# A minibinder for 7,8-dihydroneopterin aldolase

The target is 7,8-dihydroneopterin aldolase, an enzyme of folate biosynthesis.

Target sequence: MIVKQSKILLNNLRFHAFHGVLPQERVVGNDYVVSLDIACDLAKAMQSDDVGDTLNYAEVYQVVAAEMNEPCNLLEFLAGRMGSRLLETFPQIDELTLRIVKHNPPMGADCDGAGVEVHLINDKTELQTSVLS

The site comprises target H16, the partly helical stretch from L22 to D31, and the segment from H103 to D110, which is mostly loop. An 85-residue minibinder faces it with helices 2 and 3 and the loop that follows them.

Starting binder: GEEYEEVSEEEFQRLKREALEILRRNPKLMRQIAYALRMFDKSGSRELIPAYAEFIISMFEGRSLSEEEKRRLLRFAAARMLRRQ

This is the structural model for those sequences.
């Protein structure tokens, strides 16, 4: 048997957080849902049944939670910062789809939420030079 | 003045009735305001009522509401938030 593709999923992680450009958002907060599709090689863990051979989704969650606890203006910026932090922390990640949705946003549109979704590829070429600082 | 003071039971019921007349014509806005009030019930405090009022005001942008209708909705929301404190 050959594993052609494998992913770790964190579906609909829920947070109350204070991102946003509006001053009232920084005080009231918004409910957010964060979802991750993480492409990484799971073949070893599928064979070994050893937690050391997989990407620990509890550790992934802690990085996401830390990013949600640091307010910023734009969800685009948050997605970039969170994505960069995840790829730096977990080099075994090959690709990451990250979706961040602000639920019931304070605007004149009737929607369940507004958000961003990014698909990131871990190219790893920056690791050779960026650690100089 | 209009700065977030408690109202009598009779006045609250009047404000509620007037707000519902507006919200029946605006069911999407009713859902949004209800959501904001639920957030207030979970995490709000009297000190935060002005911020929640501004949060609700942001929902009015681009909607077909008169200034009087906006005032009535806000007065109801403030009174309702105060009663939960």
């Amino acid at each position: 048997m050959i594993v052609k593709q494998s992913k770790i999923l964190l579906n609909n992680l829920r947070f109350h957080a204070f991102h946003g450009v509006l001053p009232q958002e920084r005080v009231v907060g918004n409910d957010y849902v964060v979802s991750l599709d993480i492409a990484c090689d799971l073949a070893k863990a599928m064979q070994s049944d050893d937690v050391g051979d997989t990407l620990n989704y509890a550790e992934v969650y802690q990085v996401v939670a830390a990013e949600m606890n640091e307010p910023c203006n734009l969800l685009e910026f948050l997605a970039g910062r969170m994505g960069s932090r995840l790829l730096e922390t977990f080099p075994q990640i090959d690709e990451l789809t990250l979706r961040i949705v602000k639920h019931n946003p304070p605007m004149g549109a009737d929607c369940d939420g507004a958000g961003v979704e990014v698909h990131l590829i871990n190219d790893k070429t920056e690791l050779q030079t960026s650690v100089l600082s | 003045g209009e700065e977030y003071e408690e109202v009598s039971e009779e006045e609250f019921q009047r404000l509620k009735r007037e707000a519902l007349e507006i919200l029946r014509r605006n069911p999407k806005l009713m859902r949004q305001i209800a959501y904001a009030l639920r957030m207030f019930d979970k995490s709000g405090s009297r000190e935060l009522i002005p911020a929640y009022a501004e949060f609700i005001i942001s929902m009015f942008e681009g909607r077909s509401l008169s200034e009087e209708e906006k005032r009535r909705l806000l007065r109801f929301a403030a009174a309702r938030m105060l009663r939960r404190q």

All structures and binding effects here are predicted by computation, and none is measured. Each design is compared with the working design, the best so far, which is initially the starting binder. Changed residues always belong to the binder, and their partners are marked as the target's.

## Helix 3 and the contacts around target G108 and D110

Q: Design 1 combines A51→Q and R63→M. A51 rests against target V27, and R63 hydrogen-bonds to the backbone of target G108. Would dropping this design mean missing a better binder?

A: No, predicted binding declines sharply, and no reliable pose emerges. Glutamine may crowd the valine, and methionine cannot donate arginine's hydrogen bond, but either change could be responsible.

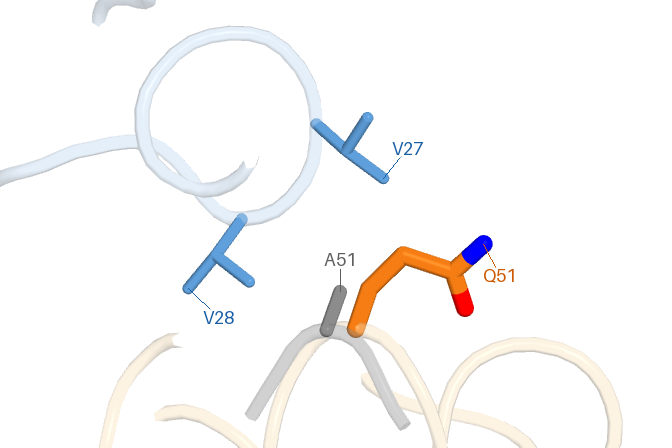
A51→Q beside target V27 and V28, with the old side chain gray, the new one orange and target residues blue. Throughout, dashed lines are the polar contacts of just the one model drawn; the text goes by what most predictions agree on, which may be fewer bonds.

Q: Binder R31 forms a salt bridge with target D110, while F55 lies against target Q24, V28, N30 and P106. After R31→K and F55→L, how well does design 2 bind?

A: Probably less well than before, by prediction. Its placement is uncertain. Lysine keeps the charge with less reach, and leucine may cover the broad patch less fully than a ring.

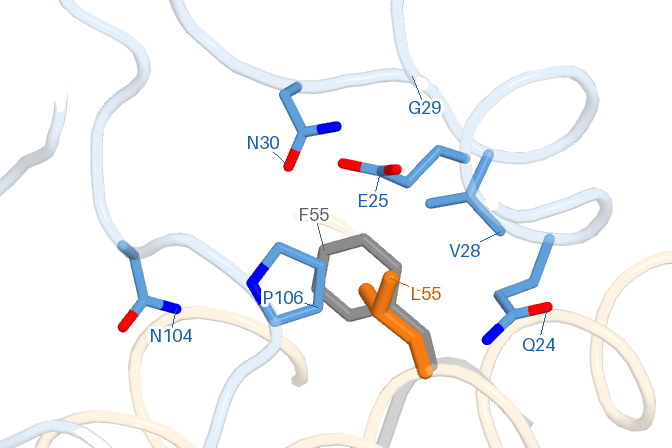
F55→L among target Q24, V28, N30 and P106.

Q: Design 3 alters the partners of target D110 and G108 with R31→G and R63→K. How does binding shift, if at all?

A: Predicted binding hardly shifts, and the working design stays. G31 has no stable contact, K63 keeps the bond to target G108, and binder M59 now meets target P106. The salt bridge seems dispensable in this combination.

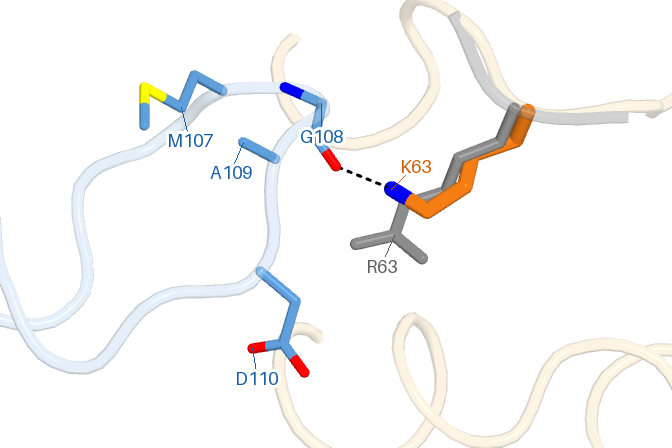
R63→K beside target M107 through D110.

Q: Design 4 carries only R63→N, replacing the hydrogen-bond donor to target G108. Would leaving it out cost us a better binder?

A: No, computed binding falls steeply, with no dependable pose. Asparagine can donate hydrogen bonds but is short and neutral, which suggests that reach, positive charge or both matter here.

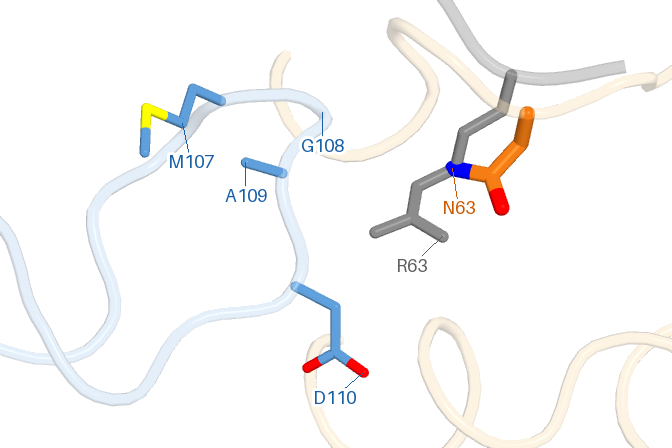
R63→N near target G108, A109 and D110.

Q: Binder R31 pairs with target D110, and L48 grazes target V27. After R31→F and L48→I, how well does design 5 bind?

A: Far less well, the prediction suggests, and its position is unresolved. Since design 3 tolerates losing R31, the missing salt bridge is an unlikely full explanation. The bulky ring or the branched isoleucine may fit poorly.

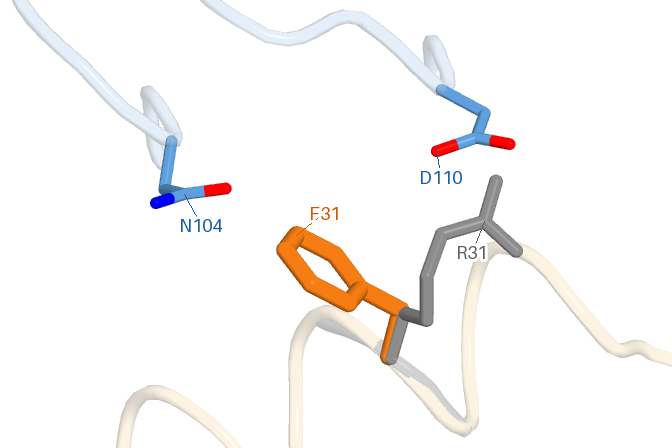
R31→F near target N104 and D110, with the variant laid onto the earlier design's pose.

## Around target H16, V27 to N30 and the neighboring loop

Q: Binder S43 has no stable partner, while F55 covers target Q24, V28, N30 and P106. How does binding shift, if at all, with S43→Y and F55→Y in design 6?

A: Predicted binding shifts upward, and this becomes the working design. Y43 reaches target H16, and Y55 adds a hydrogen bond to target N30 while still covering V28 and P106. Binder Q32, Y35 and M39 also gain contacts. Both the added surface and the hydroxyl could help, and their shares cannot be separated.

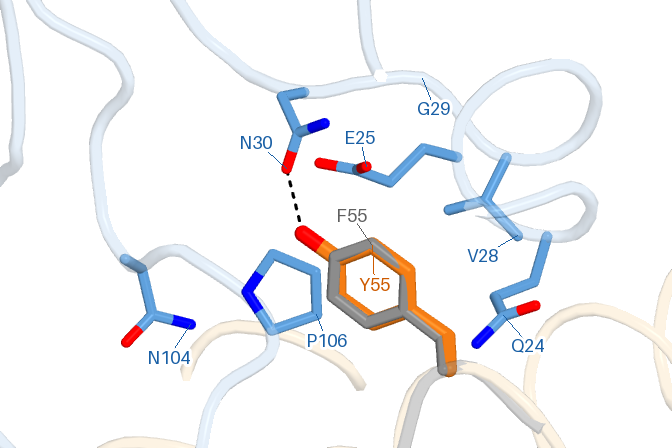
F55→Y among target Q24, V28, N30 and P106.

Q: Design 7 makes L48→K, where leucine only brushes target V27. Would dropping it mean missing a better binder?

A: Yes, it is predicted to bind far better and becomes the working design. K48 settles against target V27, and binder Q32 meets target D110, although the extra Q32, Y35 and M39 contacts from design 6 disappear. Lysine may suit an interface edge, offering carbon to the valine and charge to water, but the contacts do not explain so large a gain.

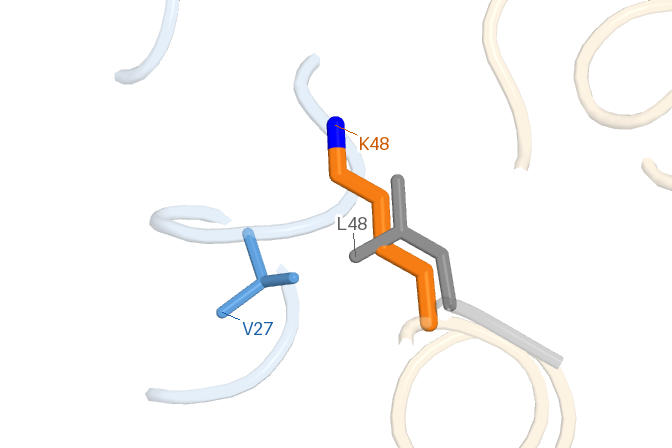
L48→K beside target V27.

Q: Binder Q32 hydrogen-bonds to the backbone of target M107 and A109 and touches D110, while binder Y52 leans on target V28. After Q32→N and Y52→M, how well does design 8 bind?

A: It is expected to bind much less well, and no trustworthy pose results. Asparagine, one carbon shorter, may miss the backbone, while methionine lacks tyrosine's flat face. Either loss could matter.

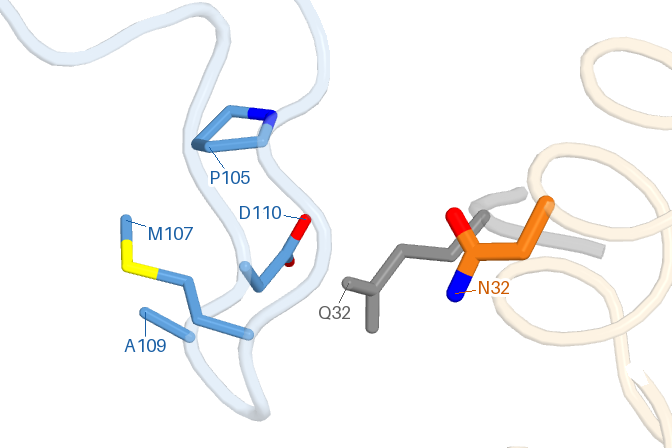
Q32→N near target P105, M107, A109 and D110.

Q: Binder K28 rests on target D110, and M39 skims target H16, V28, G29 and D31. Does binding shift with K28→G and M39→K in design 9?

A: It shifts upward in the prediction, and both changes enter the working design. G28 scarcely reaches target D110. K39 presses against target H16 and V28 and hydrogen-bonds to the G29 backbone, while binder E54 gains a backbone hydrogen bond to target Q24. Lysine's amino group plausibly supplies an anchor that methionine cannot, though neither change is tested alone.

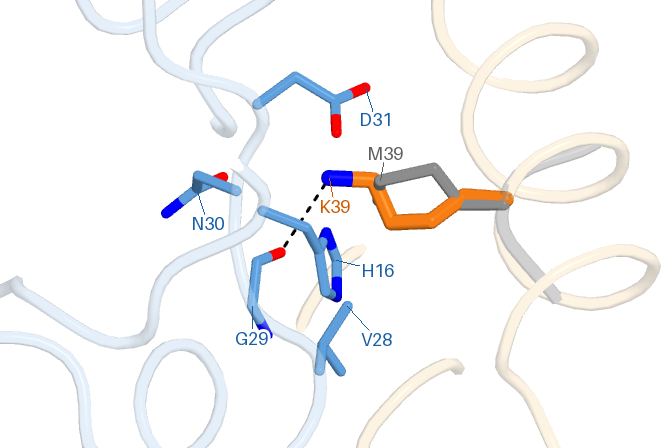
M39→K among target H16, V28, G29 and D31.

## Target P106 and H16

Q: Design 10 combines Q32→F and K48→R. Q32 bonds to the backbone of target M107 and A109, and K48 lies on target V27. Would omitting it mean missing a better binder?

A: No, modelled binding declines. F32 touches target P106 but cannot make glutamine's bonds, while R48 still meets target V27. Binder K39, M59 and R63 gain contacts, and R31 loses its packing against target D110. The missing backbone bonds are a likely cause, though R48 may contribute.

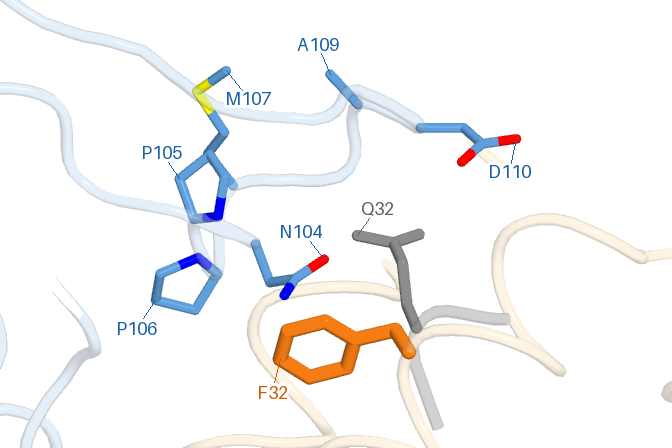
Q32→F near target P106, M107, A109 and D110.

Q: Binder Y43 covers target H16, and M59 lightly touches target P106, M107 and G108. After Y43→S and M59→V, how well does design 11 bind?

A: The prediction is that it binds less well. V59 sits against target P106, but S43 has no lasting contact. Uncovering the histidine may be costly, as may placing valine, a poor helix former, in helix 3.

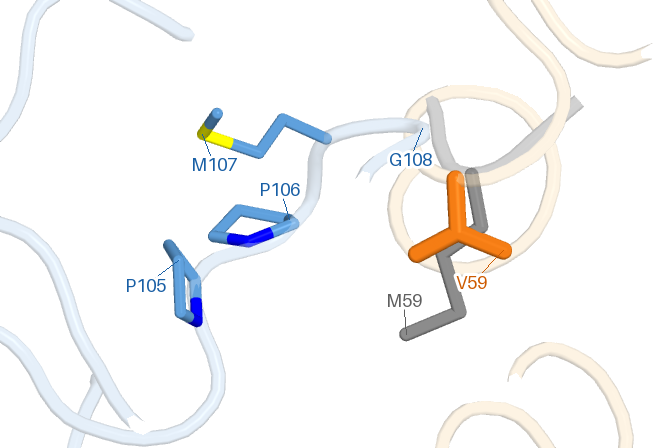
M59→V beside target P105 through G108.

Q: Binder Y43 contacts target H16, while S58 hydrogen-bonds to target Q24 and touches P106. How does binding shift, if at all, with Y43→F and S58→A in design 12?

A: Computed binding stays about level, so neither change is kept. F43 still meets target H16, A58 still meets target P106, and binder K39 gains a hydrogen bond to the histidine. Neither hydroxyl appears essential.

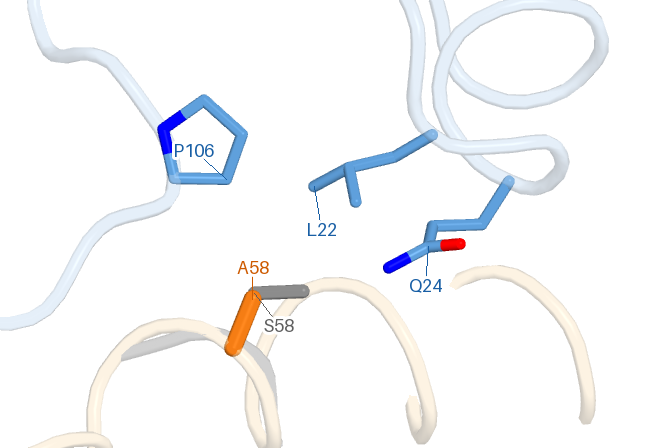
S58→A near target L22, Q24 and P106.

Q: Design 13 replaces the ring against target H16 through Y43→L. Would dropping it lose a better binder?

A: No, it is predicted to bind about the same, and Y43 stays. Leucine maintains the contact, binder K39 again bonds to target H16, and binder R31 loses packing against target D110. Position 43 seems to need some bulk, but not necessarily a ring.

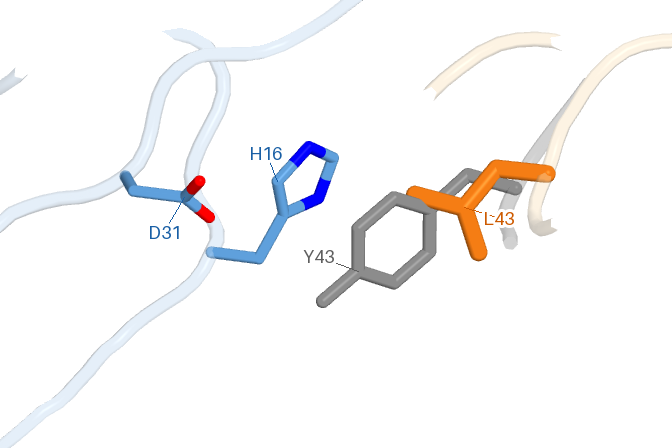
Y43→L beside target H16 and D31.

## The target's G108 loop and the binder's aromatic face

Q: In the working design, binder R63 now only grazes target G108, A109 and D110. After R63→E, how well does design 14 bind?

A: Probably less well, according to the prediction. E63 just brushes target G108. Binder Q32 gains contact with that glycine but loses its bond to target M107, and binder R31 and Q32 both lose packing against target D110. A negative charge near that aspartate may unsettle the neighboring contacts.

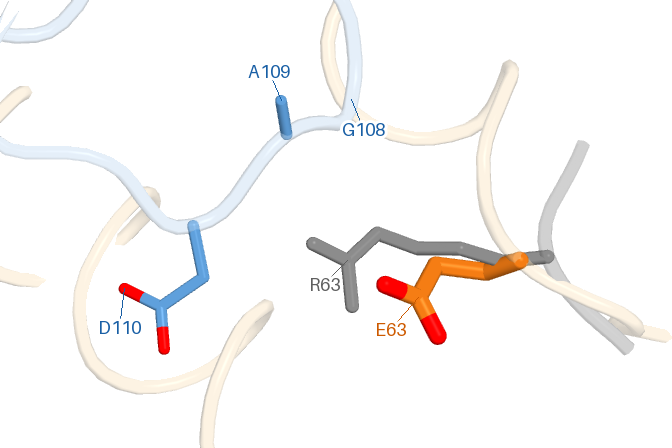
R63→E near target G108, A109 and D110.

Q: Binder Y52 lies against target V28, and E61 skims target G108. Does binding shift with Y52→L and E61→P in design 15?

A: Predicted binding shifts far downward. Both new residues contact the same partners, but hydrogen bonds vanish between binder Q32 and target M107 and between binder E54 and target Q24. A smaller side chain at 52 or a stiffer loop may alter how the binder sits.

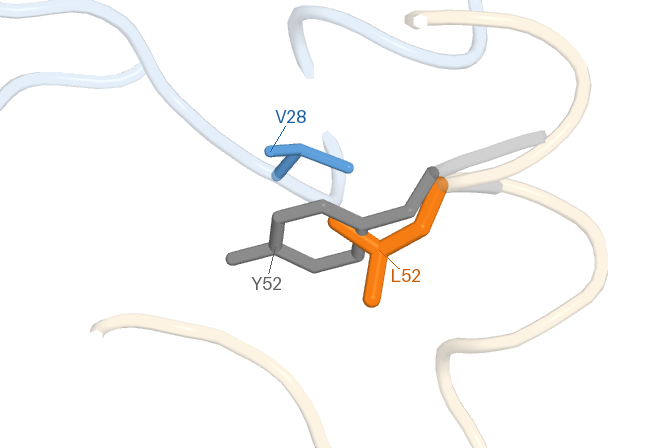
Y52→L beside target V28.

Q: Design 16 makes R63→F, where arginine lightly touches target G108 through D110. Would setting it aside mean missing a better binder?

A: No, expected binding declines. F63 rests on target G108, but binder Q32 trades both backbone bonds for one to target N104, and binder R31 loses packing against target D110. A rigid, neutral ring apparently supports this loop contact less well than a flexible, positive chain.

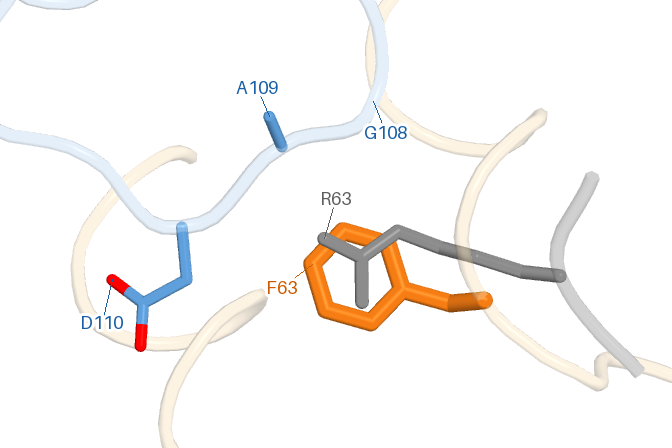
R63→F near target G108, A109 and D110.

Q: Binder Y35 hydrogen-bonds to target D31 and touches N104. Binder Y55 bonds to target N30 and covers Q24, V28 and P106. After Y35→F and Y55→W, how well does design 17 bind?

A: Less well than before, as modelled. F35 still touches target N104, W55 spreads across target E25, V28, G29, N30 and P106, and binder S58 gains a backbone bond with target G108. Both tyrosine hydrogen bonds are gone, and wider coverage apparently does not compensate.

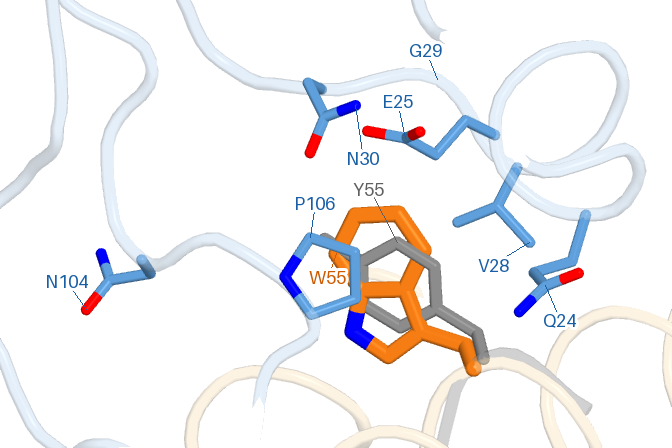
Y55→W among target E25, V28, G29, N30 and P106.

Q: Binder Q32 bonds to the backbone of target M107 and A109, while E61 grazes target G108. How does binding shift, if at all, with Q32→W and E61→W in design 18?

A: Computed binding shifts steeply downward. W32 lies across target P105, G108, A109 and D110 without glutamine's bonds, and W61 makes little contact. Binder R63 regains its bond to target G108, while binder R31 loses packing. Every design replacing Q32 fares worse, which suggests that its amide matters, although each carries a second change.

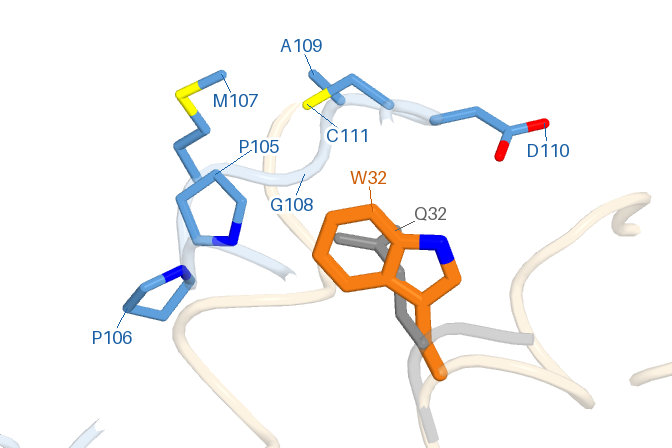
Q32→W near target P105, G108, A109 and D110.

Q: Design 19 combines Y35→I and R63→K. Y35 bonds to target D31 and touches N104, while R63 brushes target G108 through D110. Would dropping it mean missing a better binder?

A: No, predicted binding is about the same, and the working design stands. I35 keeps the contact with target N104, and K63 bonds to the target G108 backbone. The bond to target D31 is either dispensable or offset by lysine. If it is dispensable, W55 is the likelier problem in design 17.

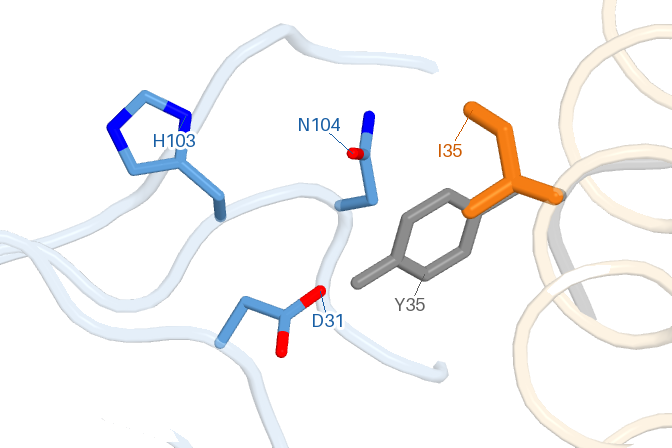
Y35→I near target D31, H103 and N104.

## The whole interface

The best overall is design 9, carrying K28→G, M39→K, S43→Y, L48→K and F55→Y. It is predicted to bind far better than the start, with a confidently modelled interface.

Final binder: GEEYEEVSEEEFQRLKREALEILRRNPGLMRQIAYALRKFDKYGSREKIPAYAEYIISMFEGRSLSEEEKRRLLRFAAARMLRRQ

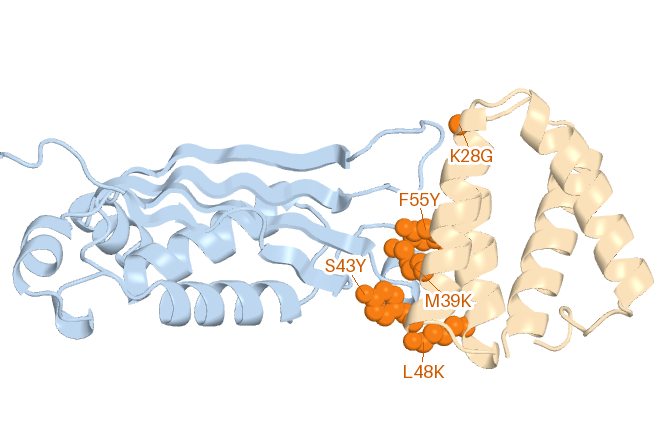
The final complex, with the target pale blue, the binder pale orange and side chains that differ from the start as orange spheres.

Along the target's M107 to D110 loop, the predictions favor glutamine at binder position 32 to bond with the backbone, and a long, positive arginine or lysine at 63. Across target Q24 to N30, they favor lysine at 48, the only gain isolated to one change. Paired changes also support lysine at 39, a small residue at 51, and tyrosines at 52 and 55. Against target H16, tyrosine, phenylalanine and leucine serve about equally at 43.

The binder's R31 salt bridge and its hydroxyls at 35 and 58 appear replaceable in the combinations tried. The predictions disfavor asparagine, glutamate or phenylalanine at 63. With less certainty about the individual cause, they also disfavor shorter or aromatic residues at 32, losing the ring at 52, leucine or tryptophan at 55, and proline at 61.